Q: How can a nanobody grip a site that mixes exposed hydrophobic side chains with charges of both signs? The target is a bacterial HTH hxlR-type domain-containing protein.

Target sequence: MKQSILCPKFEKAVSLLSQRWTALVIYQMLESPQRFGEIQAAIGISGKVLSDRLKDMEQEELIKRDVYPETPVVIEYSLTEKGRSLETVLRDIENWSQDWIEIDRQSETGS

Starting nanobody, numbered sequentially: QVQLVESGGGLVQPGRSLRLSCAASGYTVSDFYNAWYRQAPGKQRELVASIDDNGGTDYADSVKGRFTISRDNGKNTVYLQMNSLKPEDTAVYYCNVVELDYWGQGTQVTVSS

Here is the predicted structure of the unmutated complex.
Amino acid sequence: MKQSILCPKFEKAVSLLSQRWTALVIYQMLESPQRFGEIQAAIGISGKVLSDRLKDMEQEELIKRDVYPETPVVIEYSLTEKGRSLETVLRDIENWSQDWIEIDRQSETGS
Amino acid sequence: QVQLVESGGGLVQPGRSLRLSCAASGYTVSDFYNAWYRQAPGKQRELVASIDDNGGTDYADSVKGRFTISRDNGKNTVYLQMNSLKPEDTAVYYCNVVELDYWGQGTQVTVSS
Repeated sequence: MKQSILCPKFEKAVSLLSQRWTALVIYQMLESPQRFGEIQAAIGISGKVLSDRLKDMEQEELIKRDVYPETPVVIEYSLTEKGRSLETVLRDIENWSQDWIEIDRQSETGS
Repeated sequence: QVQLVESGGGLVQPGRSLRLSCAASGYTVSDFYNAWYRQAPGKQRELVASIDDNGGTDYADSVKGRFTISRDNGKNTVYLQMNSLKPEDTAVYYCNVVELDYWGQGTQVTVSS
């Protein structure tokens, strides 16, 4: 009998991408480094939740935080090489969703 | 709604001390990078001190050893203890939460004989 249903690396990858907001934060950073407020506005996430998510993603080496000692201080978040490598995965999820996901608004739908 | 309210400024003689307070609401001070800036008449606003989300601090060279930034998470307040004040410390002092880009209204500190 081989190892269990899933290999540990695949299980870890699925776990990371399954955390709420993680994929959307990466997606927001694909084109350019982002400031906190830009991410928050784009995905509609609370400041506390975004702060916690960014710390977790930094610990997983998916993103990096750069502090520029300007006036005012500027903090930017950008993808690492590891984080950037997820672009094709996210594009494939996006493409799959266009074919198979039907959108129902939060309460009800008019379509 | 994020709000930052500075207090503790005033007129003092050289060599004296003041403590500035920045009471924050609408966010938790320990989650973000908080900073004190100052602006003297005719000068650019400059960073004075900062405290990051891990509690790490940094200071402008002109205030290092004299000023201390700290926070009280229970009161959700950031402080600037200013010792050995000099006339060149005269400025309006502003607190700021960097990631959220909110600023207080400022508090005047005047150091004069």

A: It has to bury the greasy groups without stranding the charges. All structures and outcomes here are computed, not measured. Each trial is compared with the parent sequence, the best design so far.

Q: Is aspartate 31 to lysine, in CDR1, expected to enhance or reduce affinity?

A: Expected to reduce it. Binder Asp31 forms a salt bridge with target Lys48 and a backbone hydrogen bond to Ser51, despite the target's like-charged Asp52 nearby. Lysine yields no reliable pose and probably fails to replace those contacts.

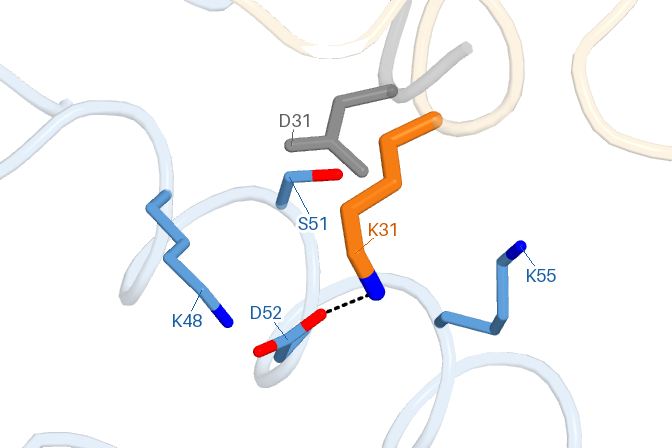
Lysine at 31 beside target Lys48, Ser51 and Asp52, with the old side chain gray, the new orange and the target blue. Dashes in these pictures mark polar contacts in a single prediction; the description keeps to bonds found in a majority of the models.

Q: Weaker or stronger: the binder with aspartate 31 to leucine?

A: Weaker, by prediction, with uncertain placement. Leucine removes the repulsion from target Asp52 but cannot pair with Lys48.

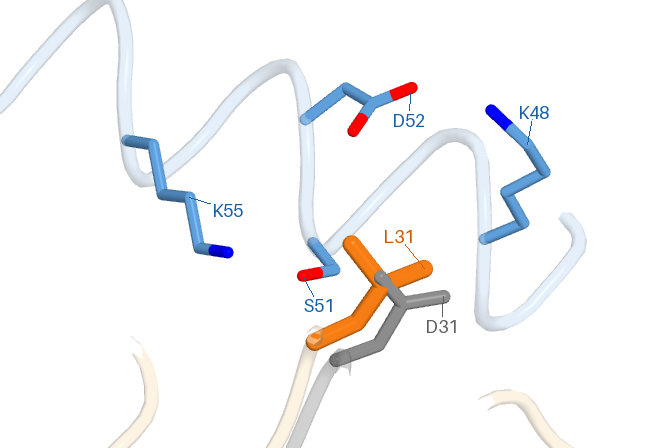
Leucine at 31 near target Lys48 and Asp52.

Q: How would glutamate 99 to aspartate, in CDR3, change the interaction?

A: It would be expected to weaken it. Binder Glu99 lies against target Phe36 and Ile75. The variant's pose is unresolved, but the charge is unchanged, so the lost length probably matters.

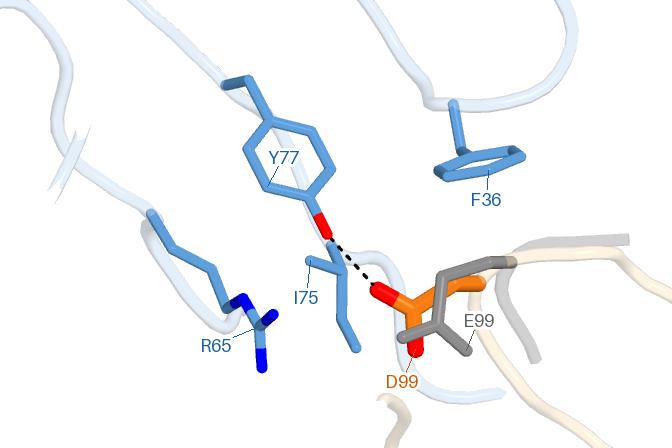
Aspartate at 99 near target Phe36 and Ile75.

Q: Is tyrosine 33 to lysine, in CDR1, expected to enhance or reduce affinity?

A: Expected to reduce it greatly. Binder Tyr33 covers Val67 and Ile75 on the target's strands. No dependable complex emerges, perhaps because burying a charge on that nonpolar patch is costly.

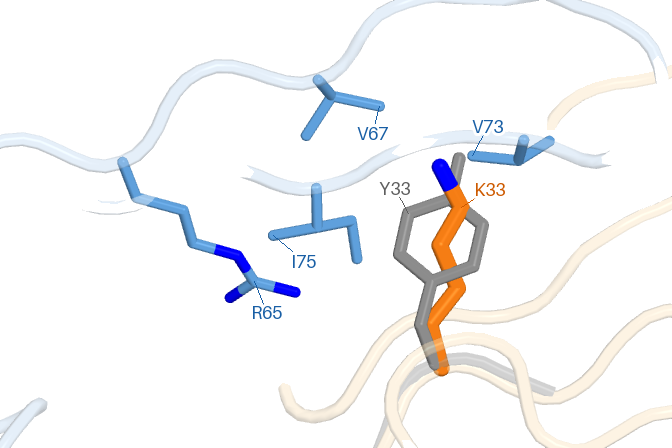
Lysine at 33, overlaid on the parent's pose, near target Val67 and Ile75.

Q: Weaker or stronger with leucine 100 to phenylalanine, in CDR3?

A: Weaker, in the model. Binder Leu100 rests on target Phe36. A bigger, rigid ring may fit poorly, though the pose is too uncertain to tell.

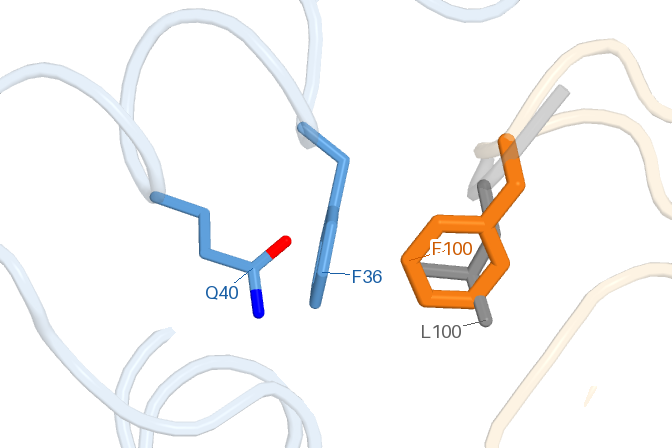
Phenylalanine at 100 near target Phe36 and Gln40.

Q: How would phenylalanine 32 to tyrosine, in CDR1, change the interaction?

A: It likely wouldn't change the predicted binding. Either ring sits against target Phe36 and Ser51. Tyrosine adds a hydrogen bond to the target's Gly47 backbone, and binder Tyr33 gains contact with target Arg65, without net benefit. Phe32 stays.

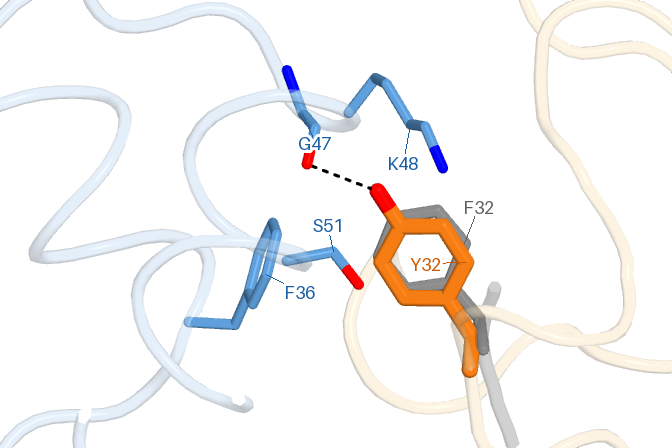
Tyrosine at 32 near target Phe36, Gly47 and Ser51.

Q: Is aspartate 53 to methionine, in CDR2, expected to enhance or reduce affinity?

A: Expected to reduce it sharply, leaving no trustworthy pose. Binder Asp53 forms salt bridges with target Lys55 and Arg65, which neutral methionine cannot do.

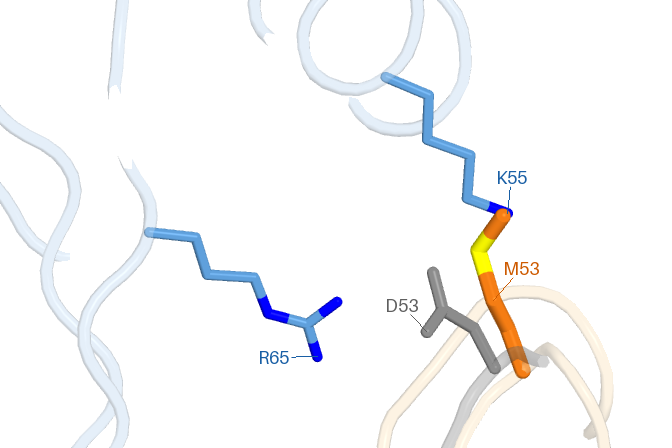
Methionine at 53, overlaid on the parent's pose, near target Lys55 and Arg65.

Q: Weaker or stronger with aspartate 31 to methionine?

A: Predicted weaker, again without a settled pose. Methionine is more flexible than leucine, but presumably offers this polar patch just as little.

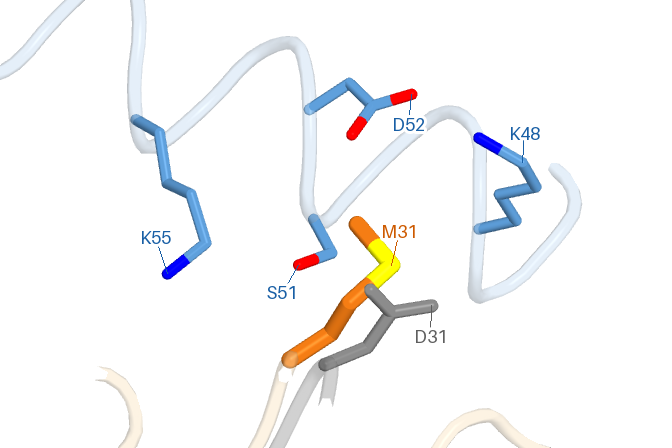
Methionine at 31 near target Lys48, Ser51 and Asp52.

Q: How would aspartate 53 to arginine change the interaction?

A: It would strengthen it, by prediction, and this becomes the parent sequence. Binder Arg53 gives up aspartate's salt bridges but reaches target Glu58 for a new one, lying along Lys55 and Arg65 despite their like charge. The binder's Asp52 now pairs with target Arg65, and its Tyr33 gains target Val73. This redistribution of partners probably outweighs the repulsion.

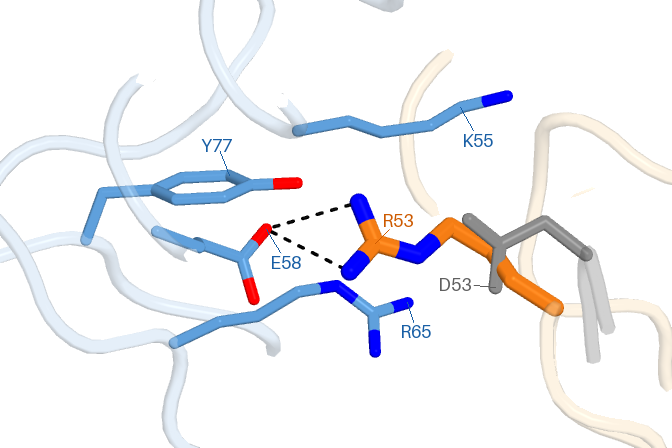
Arginine at 53 near target Lys55, Glu58 and Arg65.

Q: Is tyrosine 33 to methionine expected to enhance or reduce affinity?

A: Expected to enhance it, so Met33 joins the parent sequence. It keeps target Val67 and Ile75 but loses Val73. The contacts don't explain the gain, though a flexible, uncharged chain may fit this patch more comfortably.

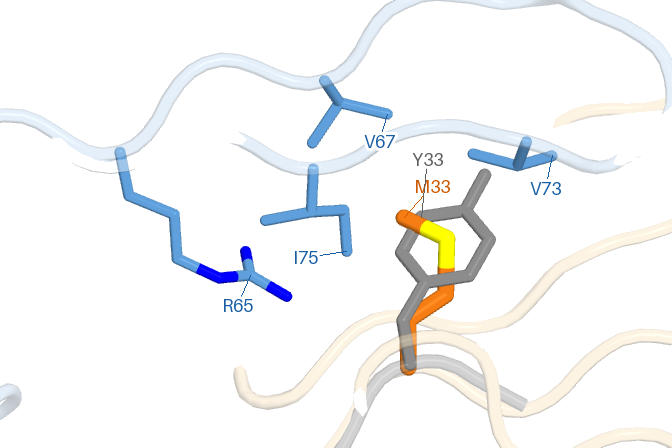
Methionine at 33 near target Val67, Val73 and Ile75.

Q: Weaker or stronger with aspartate 31 to tyrosine?

A: Much weaker, as modelled. In this parent, binder Asp31 pairs with both target Lys48 and Lys55. Tyrosine can form neither salt bridge, and no convincing pose appears.

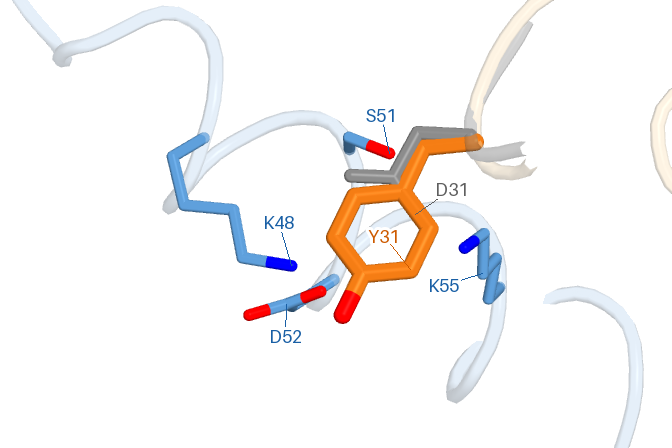
Tyrosine at 31, overlaid on the parent's pose, near target Lys48 and Lys55.

Q: How would valine 98 to isoleucine, in CDR3, change the interaction?

A: It would be expected to weaken it. Both side chains touch target Val73 and Ile75, but binder Arg53 loses its contact with target Lys55. The extra carbon may nudge the binder out of position.

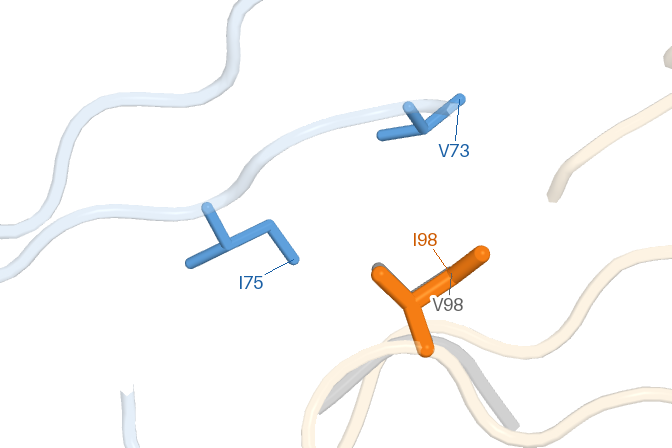
Isoleucine at 98 near target Val73 and Ile75.

Q: Are phenylalanine 32 to serine and glutamate 99 to arginine, together, expected to enhance or reduce affinity?

A: Expected to reduce it greatly, with no reliable pose. Both original residues cover target Phe36, and binder Glu99 by now also pairs with target Arg65. Serine removes a ring and arginine reverses a charge, so either mutation could be responsible.

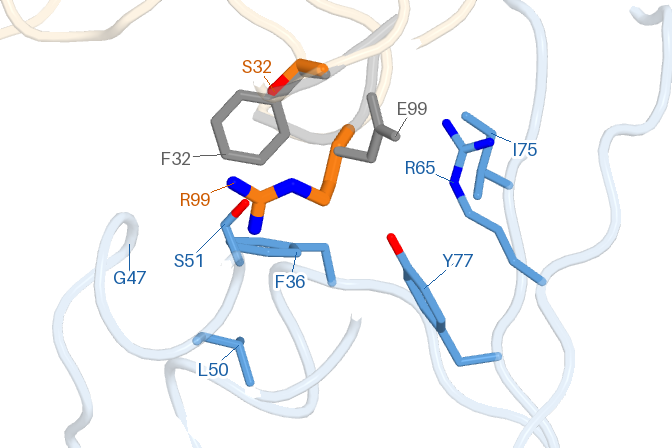
Serine at 32 and arginine at 99, overlaid on the parent's pose, near target Phe36, Ser51 and Arg65.

Q: Weaker or stronger with asparagine 34 to histidine plus alanine 35 to valine, in CDR1?

A: Predicted stronger, and both enter the parent sequence. Neither old residue steadily touches the target, nor does His34. Binder Val35 reaches target Val73, which the binder's Met33 also gains and its Leu47 loses. Snugger packing there is plausible, but neither mutation can be credited alone.

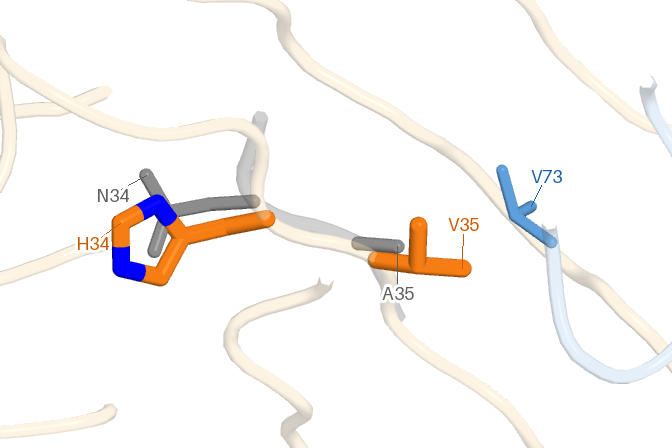
Histidine at 34 and valine at 35, with target Val73.

Q: How would aspartate 52 to serine, in CDR2, plus glutamate 99 to valine change the interaction?

A: It would weaken it severely, by prediction, and the binder's placement becomes uncertain. Both binder acids pair with target Arg65. Removing them may leave that charge uncompensated beside binder Arg53, though their separate effects are unknown.

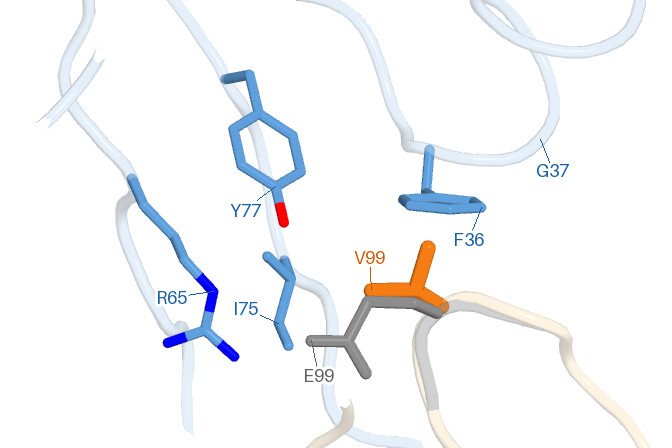
Valine at 99, overlaid on the parent's pose, near target Phe36, Arg65 and Ile75.

Q: Is arginine 53 to glutamate expected to enhance or reduce affinity?

A: Expected to reduce it. Binder Glu53 pairs with target Arg65, but binder Asp52 loses that partner, and arginine's packing and its bridge to target Glu58 disappear. The new acid seems merely to displace another.

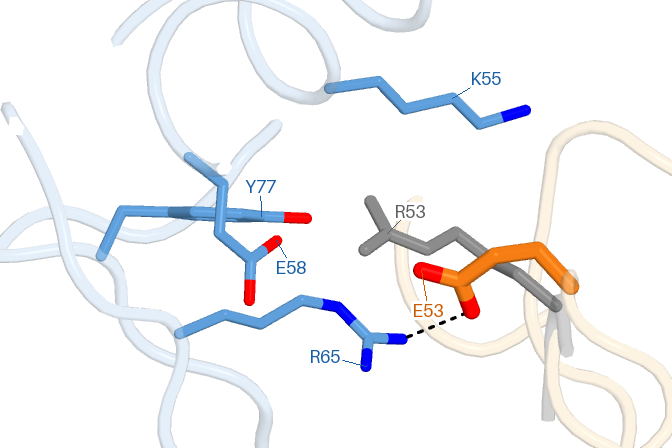
Glutamate at 53 near target Lys55, Glu58 and Arg65.

Q: Weaker or stronger with valine 35 to tryptophan?

A: Far weaker, in the model. Tryptophan still touches target Val73, but the binder's framework Tyr37 loses target Thr71. The bulky ring probably pries the binder away from this loop.

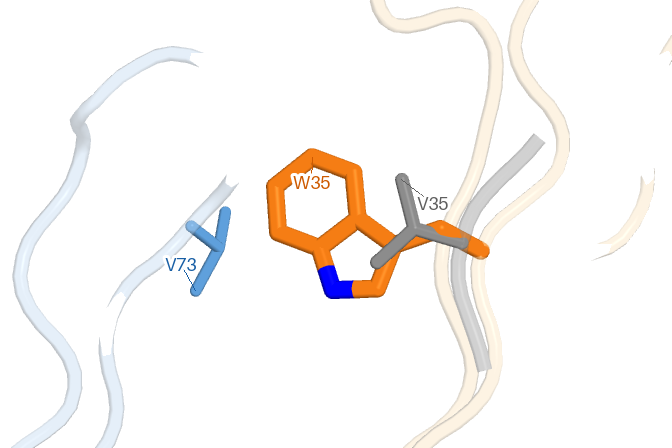
Tryptophan at 35 beside target Val73.

Q: How would aspartate 31 to arginine change the interaction?

A: It likely wouldn't change the predicted binding, so Asp31 stays. Arginine forfeits the salt bridges to target Lys48 and Lys55, but pairs with target Asp52, hydrogen-bonds to Ser51 and the Lys48 backbone, and lies along Lys48 despite their like charge. Its branched tip may supply a replacement network that lysine cannot, so charge alone doesn't decide this position.

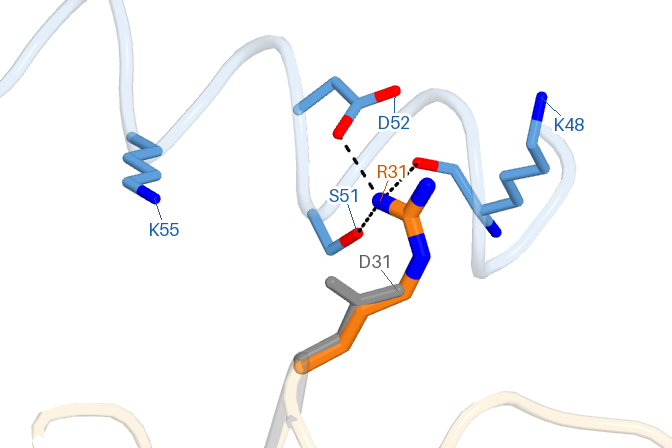
Arginine at 31 near target Lys48, Ser51, Asp52 and Lys55.

Q: Which design is best overall?

A: The one carrying Met33, His34, Val35 and Arg53. Its modelled interface is confident, and it is predicted to bind far better than the start.

Final sequence: QVQLVESGGGLVQPGRSLRLSCAASGYTVSDFMHVWYRQAPGKQRELVASIDRNGGTDYADSVKGRFTISRDNGKNTVYLQMNSLKPEDTAVYYCNVVELDYWGQGTQVTVSS

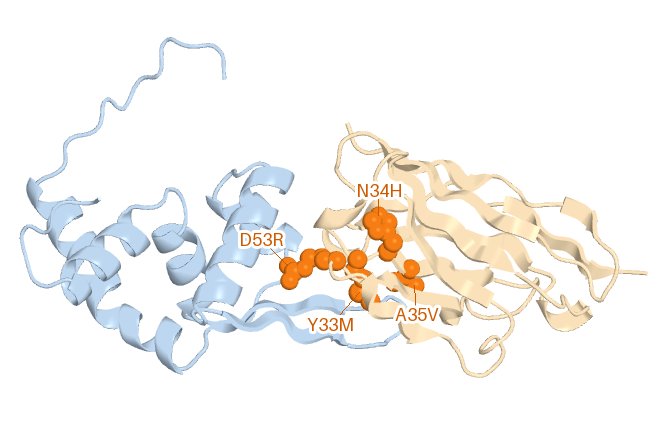
The final complex, with the target pale blue, the binder pale orange and the changed side chains as orange spheres.

Q: What does this target want from a binder?

A: The predictions favor closely fitted nonpolar side chains on the target's Val67, Val73 and Ile75: methionine at binder position 33, valine at 98, and valine at 35, adopted together with His34. Target Phe36 is best served by an aromatic ring at 32, leucine at 100 and the full length of Glu99. The binder's framework Tyr37 and Trp103, never varied, hold the target loop around Pro72.

Among the charges, they favor binder Arg53 reaching target Glu58, with binder Asp52 and Glu99 pairing with target Arg65. Position 31 suits aspartate or arginine, each with its own polar network.

They disfavor lysine or hydrophobic residues at 31, lysine at 33, methionine or a return to an acid at 53, extra bulk at 35, 98 or 100, and stripping away the acids around target Arg65.